# An antibody Fv against a Chromatiaceae antitoxin

An arginine juts from a loop of this Chromatiaceae antitoxin, right beside a proline. Together with a neighbouring loop and nearby helices, it forms the site our antibody Fv faces. Every structure and outcome here is a computer prediction, untested by experiment.

Target: MTNWHERISVDEKILVGKPAIRGTRIAVDQIMDRLADGWTTEQILSAYPRLTREDVLAAIRFVTEVFREEDYVAIDKVRA

Starting binder: VH: EVKLQESGAELVKPGASVKLSCKASGYTFTDYEIDWVKQRPGQGLEWIGNIILFKNKINYNEKFKNKATLTVDTSSSTAYMQLSSLTSDDSAVYYCARRSYSDDDDGALGFQFWGQGTSVTVSS VL: DIVMTQSQKFMSTSVGDRVSITCKASQNVGDMLSWYQQKPGKSPKPLIYWASNRFTGVPDRFTGSRSGTDFTLTISNVQSEDLADYFCEQQGAGPFTFGAGTKLELK

Predicted starting complex, target first:
Amino acid sequence: MTNWHERISVDEKILVGKPAIRGTRIAVDQIMDRLADGWTTEQILSAYPRLTREDVLAAIRFVTEVFREEDYVAIDKVRA
Amino acid sequence: EVKLQESGAELVKPGASVKLSCKASGYTFTDYEIDWVKQRPGQGLEWIGNIILFKNKINYNEKFKNKATLTVDTSSSTAYMQLSSLTSDDSAVYYCARRSYSDDDDGALGFQFWGQGTSVTVSS
Amino acid sequence: DIVMTQSQKFMSTSVGDRVSITCKASQNVGDMLSWYQQKPGKSPKPLIYWASNRFTGVPDRFTGSRSGTDFTLTISNVQSEDLADYFCEQQGAGPFTFGAGTKLELK
């Protein structure tokens, strides 16, 4: 399974630099919003035919890696 | 201006084959898909399948998988549909169509562009 | 396959009226529904995409709405040029499927 680095790009000329699927204007957060809305992968691919299934998986991995790299500031604030 | 120009009407005998064409102009042919749709009077519209050029993928409605064969010639920006083993049930108007896409997020919209339709009549 | 049902085959109207044409999906298609207008001998013309968005150049008297799997095309202030067949199309799952159509006629 390929990592997200080959499939996700940040380009200031595309969506003001939001993470998007390489070669498209389809933002990673838009894919995540569709999943959160309960859309199946097939519905996402029908709505965004420029995506592949691997692109959807890459979006999930990107978000997961960003989350893992978050500073645990929220944990610290709970202690206070 | 996006245009889809279909081939002329066909009068064919049962059991024969026919190859319909759809010449695209006014856009980058390989950046989109081409869909084919059958319309019989009183039967409504039926989606036959598509070629998604930017994915090199062909999708068929299972109902038409043994009836229709979809091909393209990218050098001439032309899509083709061959219909085989023709019967009277194949008499219809056949459209090629292309979706439009959102400039904002590349979402696929409805079929904005349609050919003028090719009438196929299968007569005994 | 997802069946798209347009229960009214014909609807009679008068110029200036408000009419609603319905389309019901047999399964959840999300917002992935388009509406088309077709006049005799002509190719379909797109009206609405993703349940409620007008294509460029479509008059604002055409509106689309969704409630679950029930979709409605509403034409306010019907004009004589609106007399046509109207079809829904779902693109939520392959194979893509169309409603059988509703013919809008003048009383």

Binder residues are marked HC (heavy chain) or LC (light chain), numbered sequentially along each chain; unmarked residues belong to the target. At the outset, the HC loops surround P49 and R50 and reach R25 and Q30, while the LC meets W39, S46 and A47.

Each round modifies the current lead, initially the starting binder, and only improvements carry forward.

## HC D106N and LC G92K

Does this pair tend to improve binding or spoil it?

Prediction: It tends to spoil it. HC D106 hydrogen-bonds to the R25 backbone; the neutral asparagine loses that bond but stays against I26 and R50. LC K92 reaches W39 and Q43, which glycine hardly did, while LC W50 loses W39 and A47. Either substitution could be responsible.

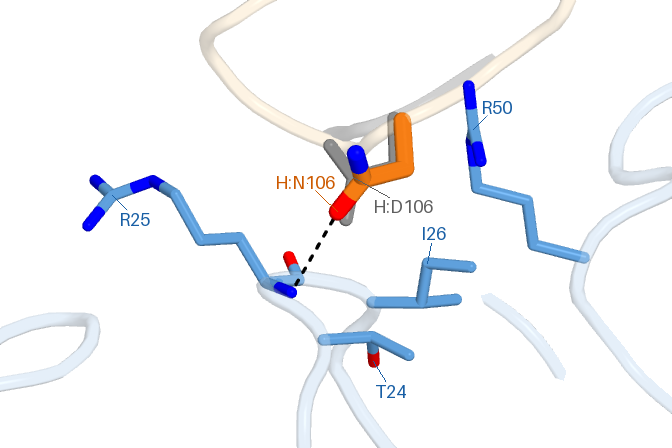
HC D106N near R25, I26 and R50, with the old side chain gray, the new one orange and target residues blue. In every panel, a dashed line is a polar contact in that particular model; the text counts only contacts that most of the models share.

## HC F54L and HC Y101F

Are these two worth making?

Prediction: Probably not; binding falls sharply. Both original rings rest against P49, and HC F54 also meets R50. Aromatic faces suit proline, so removing one ring might matter, as might losing the other's hydroxyl. The variant cannot be placed reliably enough to tell.

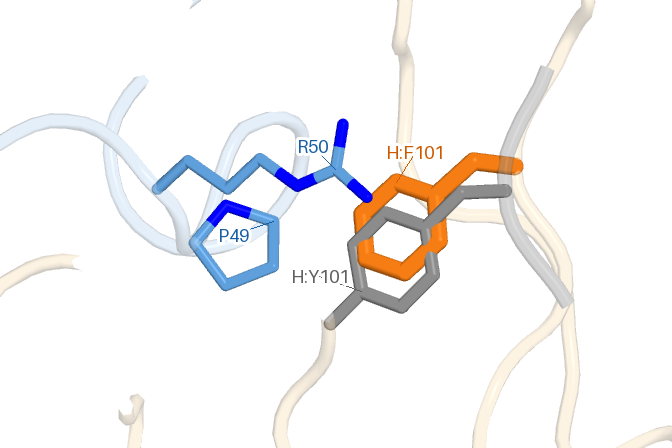
HC Y101F beside P49 and R50.

## HC F54Y and LC G92K

Would these make the binder better?

Prediction: Probably not; it looks worse. HC Y54 keeps P49 and R50 and adds a hydrogen bond to the P49 backbone. LC K92 again reaches W39 and Q43 as LC W50 loses W39 and A47. Sharing two setbacks makes the lysine a suspect, though it is never tested alone.

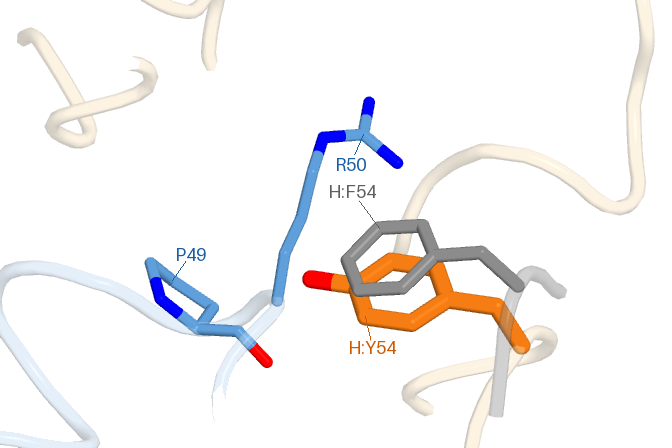
HC F54Y beside P49 and R50.

## HC Y32V and LC W50F

What do these do to affinity?

Prediction: They lower it. HC position 32 only grazes R50 with either residue. LC W50 lies against W39, A47 and Y48, whereas phenylalanine holds no lasting contact, suggesting that the smaller ring cannot span this patch.

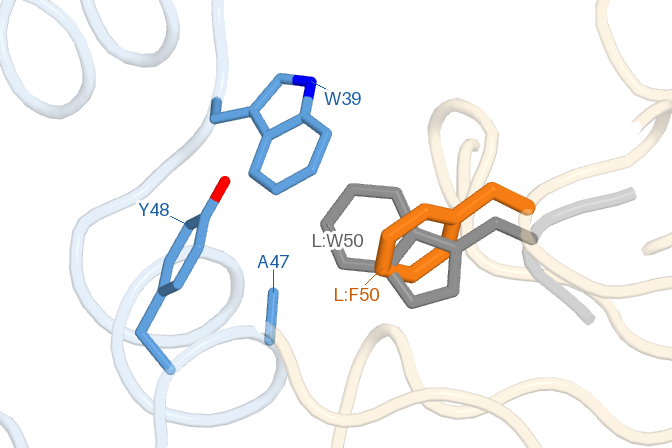
LC W50F near W39, A47 and Y48.

## HC K55E and HC D105N

Is this a gain-of-affinity pair?

Prediction: No, it reduces affinity. HC K55 donates hydrogen bonds to the P49 and L51 backbone, which a charged glutamate cannot do. HC N105 also gives up the aspartate's bond to Q30, so the cost could lie at either position.

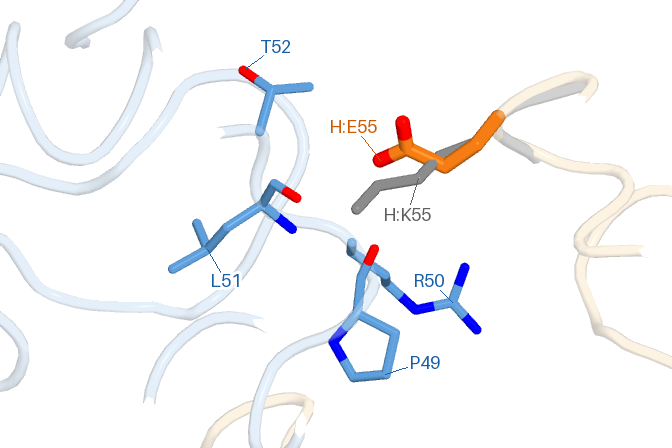
HC K55E near P49, R50, L51 and T52.

## HC K55F and LC Q91H

Should this variant bind worse than the current lead?

Prediction: Yes, worse. HC F55 trades the lysine's hydrogen bonds for packing against R50, L51 and T52, and LC H91 loses the backbone bond to S46. A new salt bridge between HC D106 and R50 apparently fails to compensate.

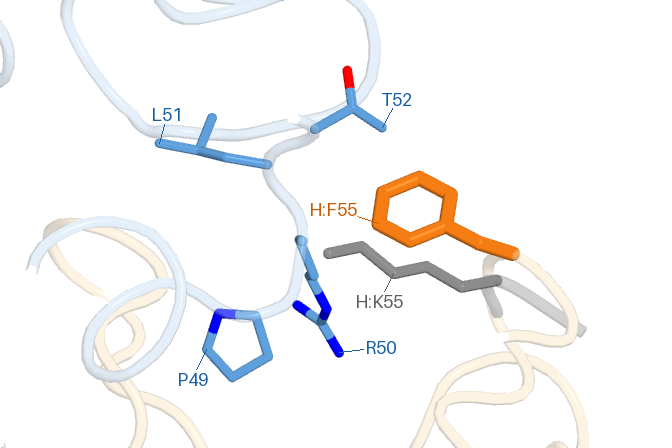
HC K55F near R50, L51 and T52.

## HC D106G and LC M32E

Do these tend to help binding or harm it?

Prediction: They tend to harm it badly, leaving no dependable pose. Glycine removes the side chain that fitted among R25, I26 and R50. Glutamate puts a charge where methionine lay against the largely nonpolar W39 and A47. Both are plausible causes.

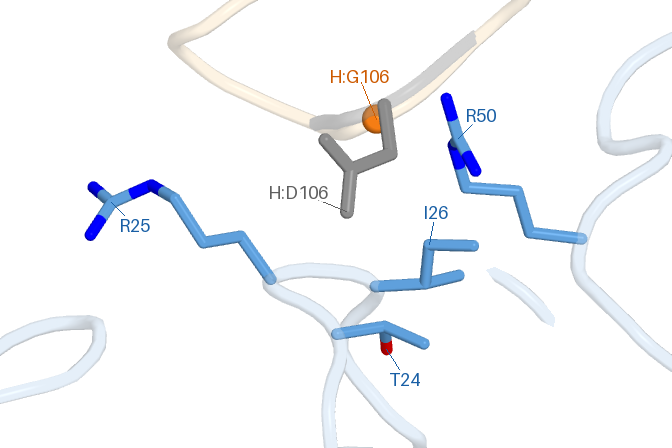
HC D106G near R25, I26 and R50.

## LC G92T

Is this substitution worth making?

Prediction: Not for binding; little changes, so the current lead stays. Where glycine only skimmed the target, threonine hydrogen-bonds to Q43 and, through its backbone, to S46. LC W50 meanwhile loses W39 and A47, perhaps cancelling the benefit.

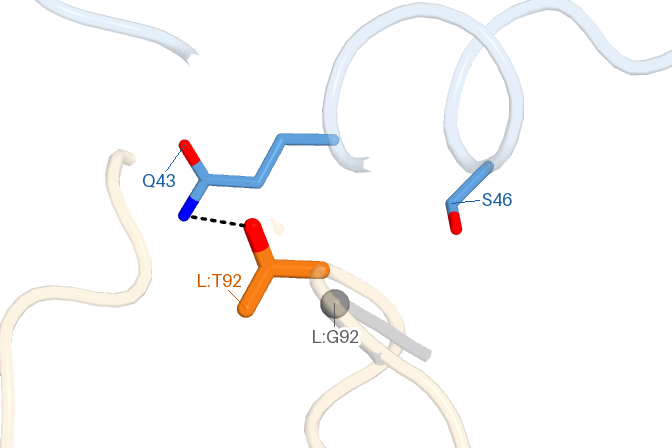
LC G92T beside Q43 and S46.

## HC F54R and HC D104W

Would this pair improve the binder?

Prediction: Probably not; it looks far worse, with no trustworthy pose. Arginine replaces the ring against P49 and R50 and could repel R50. Tryptophan adds bulk where aspartate only brushed L15 and R25. Their effects cannot be separated.

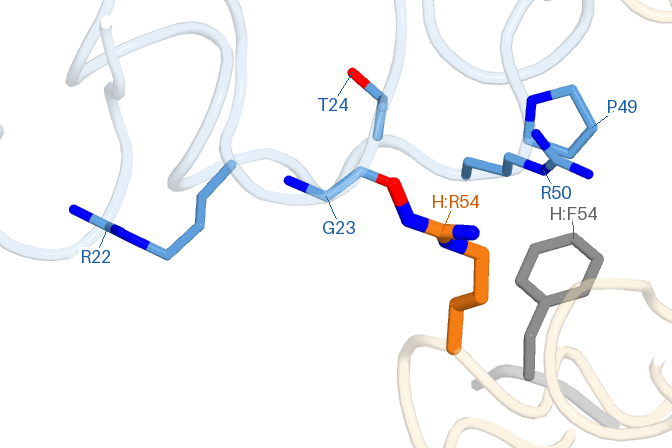
HC F54R near T24, P49 and R50.

## HC D104Y and HC D105Y

What happens to affinity here?

Prediction: It drops. HC Y104 gains packing against L15 and a backbone hydrogen bond to R25. HC Y105 still touches Q30 but loses the aspartate's bond to it. That loss, or removing negative charge near the target's arginines, may outweigh the gains.

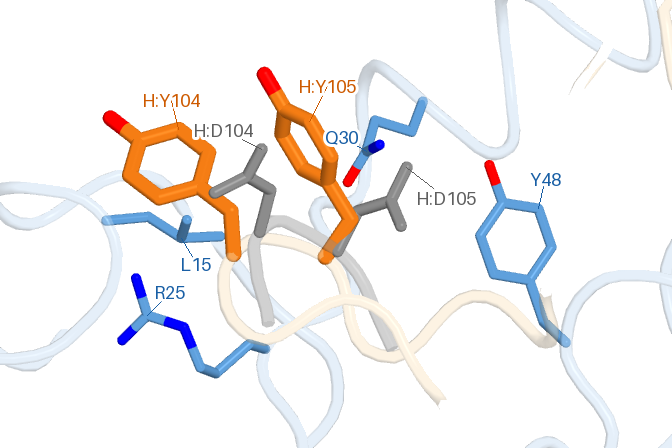
HC D104Y and HC D105Y near L15, R25 and Q30.

## HC D103Q and HC D105L

Do these bring a gain in affinity?

Prediction: No, they reduce it. HC Q103 loses the backbone bond to R25, and HC L105 leaves Q30. The unchanged HC D106 also lets go of R25 and R50, suggesting that this acidic stretch works as a unit.

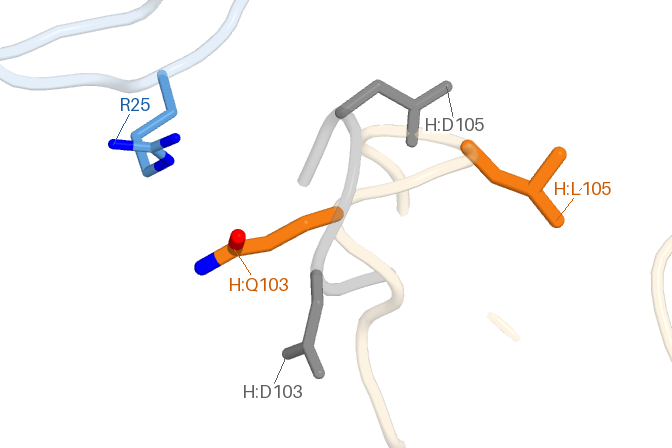
HC D103Q and HC D105L near R25, with the old binder laid onto the new pose.

## HC D31Y and LC F96M

Should we expect weaker binding than the current lead's?

Prediction: No, about the same, so neither is kept. HC position 31 bonds to R50 through its backbone, which tyrosine preserves. LC position 96 has no persistent target contact before or after.

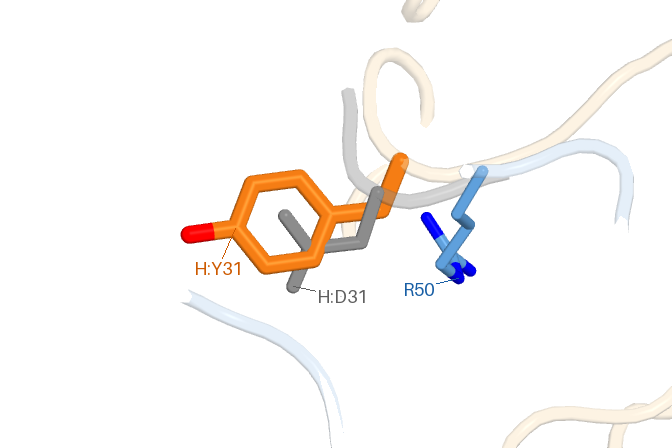
HC D31Y beside R50.

## HC D31N and HC K55Y

Does this pair tend to strengthen binding or weaken it?

Prediction: It tends to weaken it. HC N31 keeps the backbone bond to R50. HC Y55 preserves the lysine's bonds to P49 and L51 and adds packing against R50, L51 and T52. The contacts do not explain this decline.

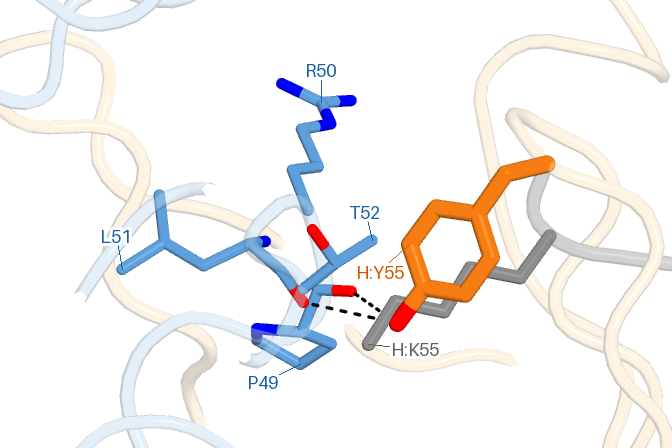
HC K55Y near P49, R50, L51 and T52.

## HC G107L and LC Q91R

Are these worth adopting?

Prediction: Probably, yes; binding improves, and this becomes the current lead. Leucine supplies nonpolar surface against A47 and Y48, which glycine scarcely reached. LC R91 retains the backbone bond to S46 and adds bonds to that serine's backbone and side chain, as suits a long hydrogen-bond donor. Either or both may deserve the credit.

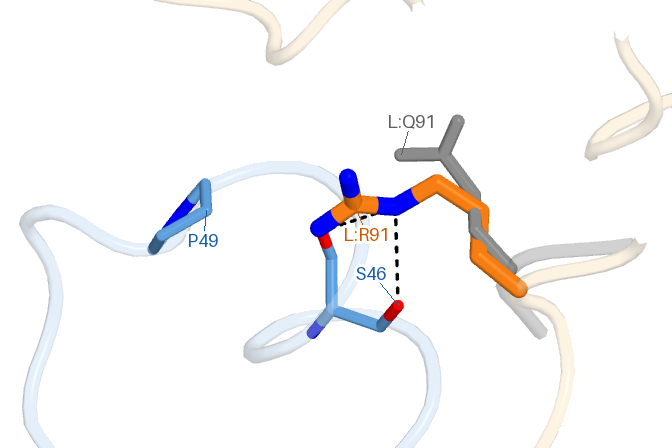
LC Q91R near S46 and P49.

## HC F54Y and HC Y101I

Would these give a better binder?

Prediction: Probably not; it looks worse. HC Y54 again bonds to the P49 backbone, and HC I101 still touches P49, though without an aromatic face. Elsewhere, HC D105 loses its bond to Q30 and LC R91 its bond to the S46 backbone, so a local gain may unsettle distant contacts.

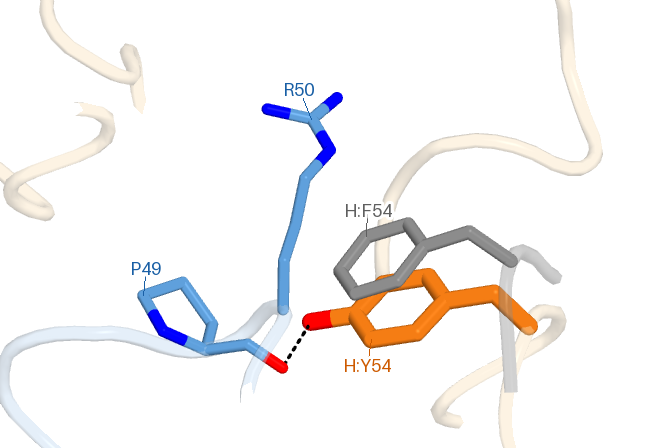
HC F54Y beside P49 and R50.

## HC D103I and HC D105L

How does affinity respond?

Prediction: It falls steeply. HC I103 no longer holds R25, and HC L105 abandons Q30 for a backbone bond to R50. HC D104 loses its own backbone bond to R25, and HC D106 slips off R50. Nonpolar replacements seem to rearrange this acidic loop.

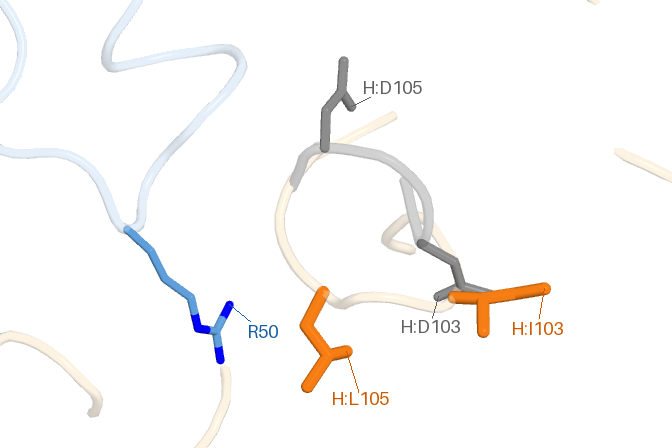
HC D103I and HC D105L near R50, with the old binder laid onto the new pose.

## LC G30I

Is this a gain-of-affinity substitution?

Prediction: Yes, affinity improves, and it joins the current lead. Glycine had no stable contact, whereas isoleucine settles against W39 and Q43. As the only change, it earns the credit, probably by covering more of the tryptophan's nonpolar surface.

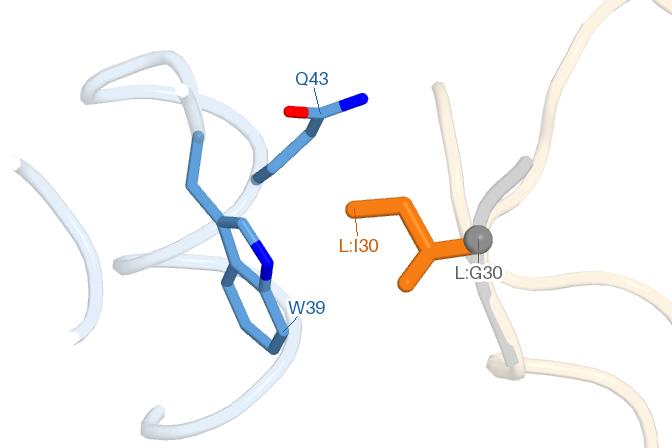
LC G30I beside W39 and Q43.

## HC K55V and LC F96P

Should this variant bind less well than the current lead?

Prediction: No, it should bind better, and both are kept. HC V55 gives up the lysine's hydrogen bonds and nestles against R50 and T52. HC I52 now meets P49, while HC F54 shifts from P49 toward T24. LC P96 loses a faint touch on S46 but might stiffen its loop. Compact valine may fit better than the larger residues tried, although its effect is not isolated.

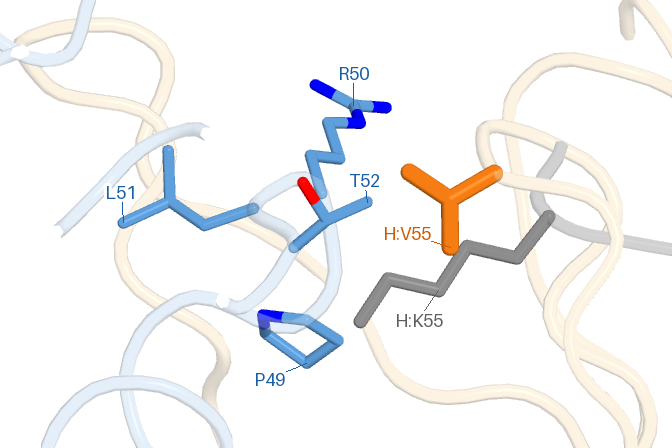
HC K55V near P49, R50 and T52.

## What this target wants

The best design carries HC K55V, HC G107L, LC G30I, LC Q91R and LC F96P. It is predicted to bind far better than the starting binder, with a confidently modelled interface.

Final binder: VH: EVKLQESGAELVKPGASVKLSCKASGYTFTDYEIDWVKQRPGQGLEWIGNIILFVNKINYNEKFKNKATLTVDTSSSTAYMQLSSLTSDDSAVYYCARRSYSDDDDLALGFQFWGQGTSVTVSS VL: DIVMTQSQKFMSTSVGDRVSITCKASQNVIDMLSWYQQKPGKSPKPLIYWASNRFTGVPDRFTGSRSGTDFTLTISNVQSEDLADYFCEQRGAGPPTFGAGTKLELK

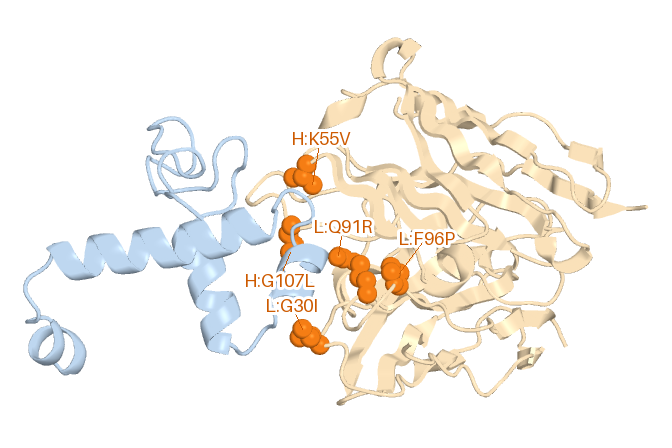
The whole final complex, with the target pale blue, the binder pale orange and side chains that differ from the start as orange spheres.

The predictions favor nonpolar cover for W39, A47 and Y48, supplied by LC I30, LC M32, LC W50 and HC L107. Around P49 and R50, they favor the rings of HC F54 and HC Y101, alongside HC I52 and a compact HC V55.

On the polar side, they favor keeping the aspartates from HC D103 to HC D106, which engage R25, Q30 and R50, and a long donor, LC R91, at S46. HC D31 and HC A108 add backbone bonds to R50 and A47.

They disfavor stripping charge from the acidic loop, shrinking LC W50, or placing charge at HC position 54 or LC positions 32 and 92. Glutamate and aromatic rings at HC position 55 also fare poorly. These warnings come from paired substitutions, so they remain tentative, and an extra hydrogen bond is no guarantee of better predicted binding.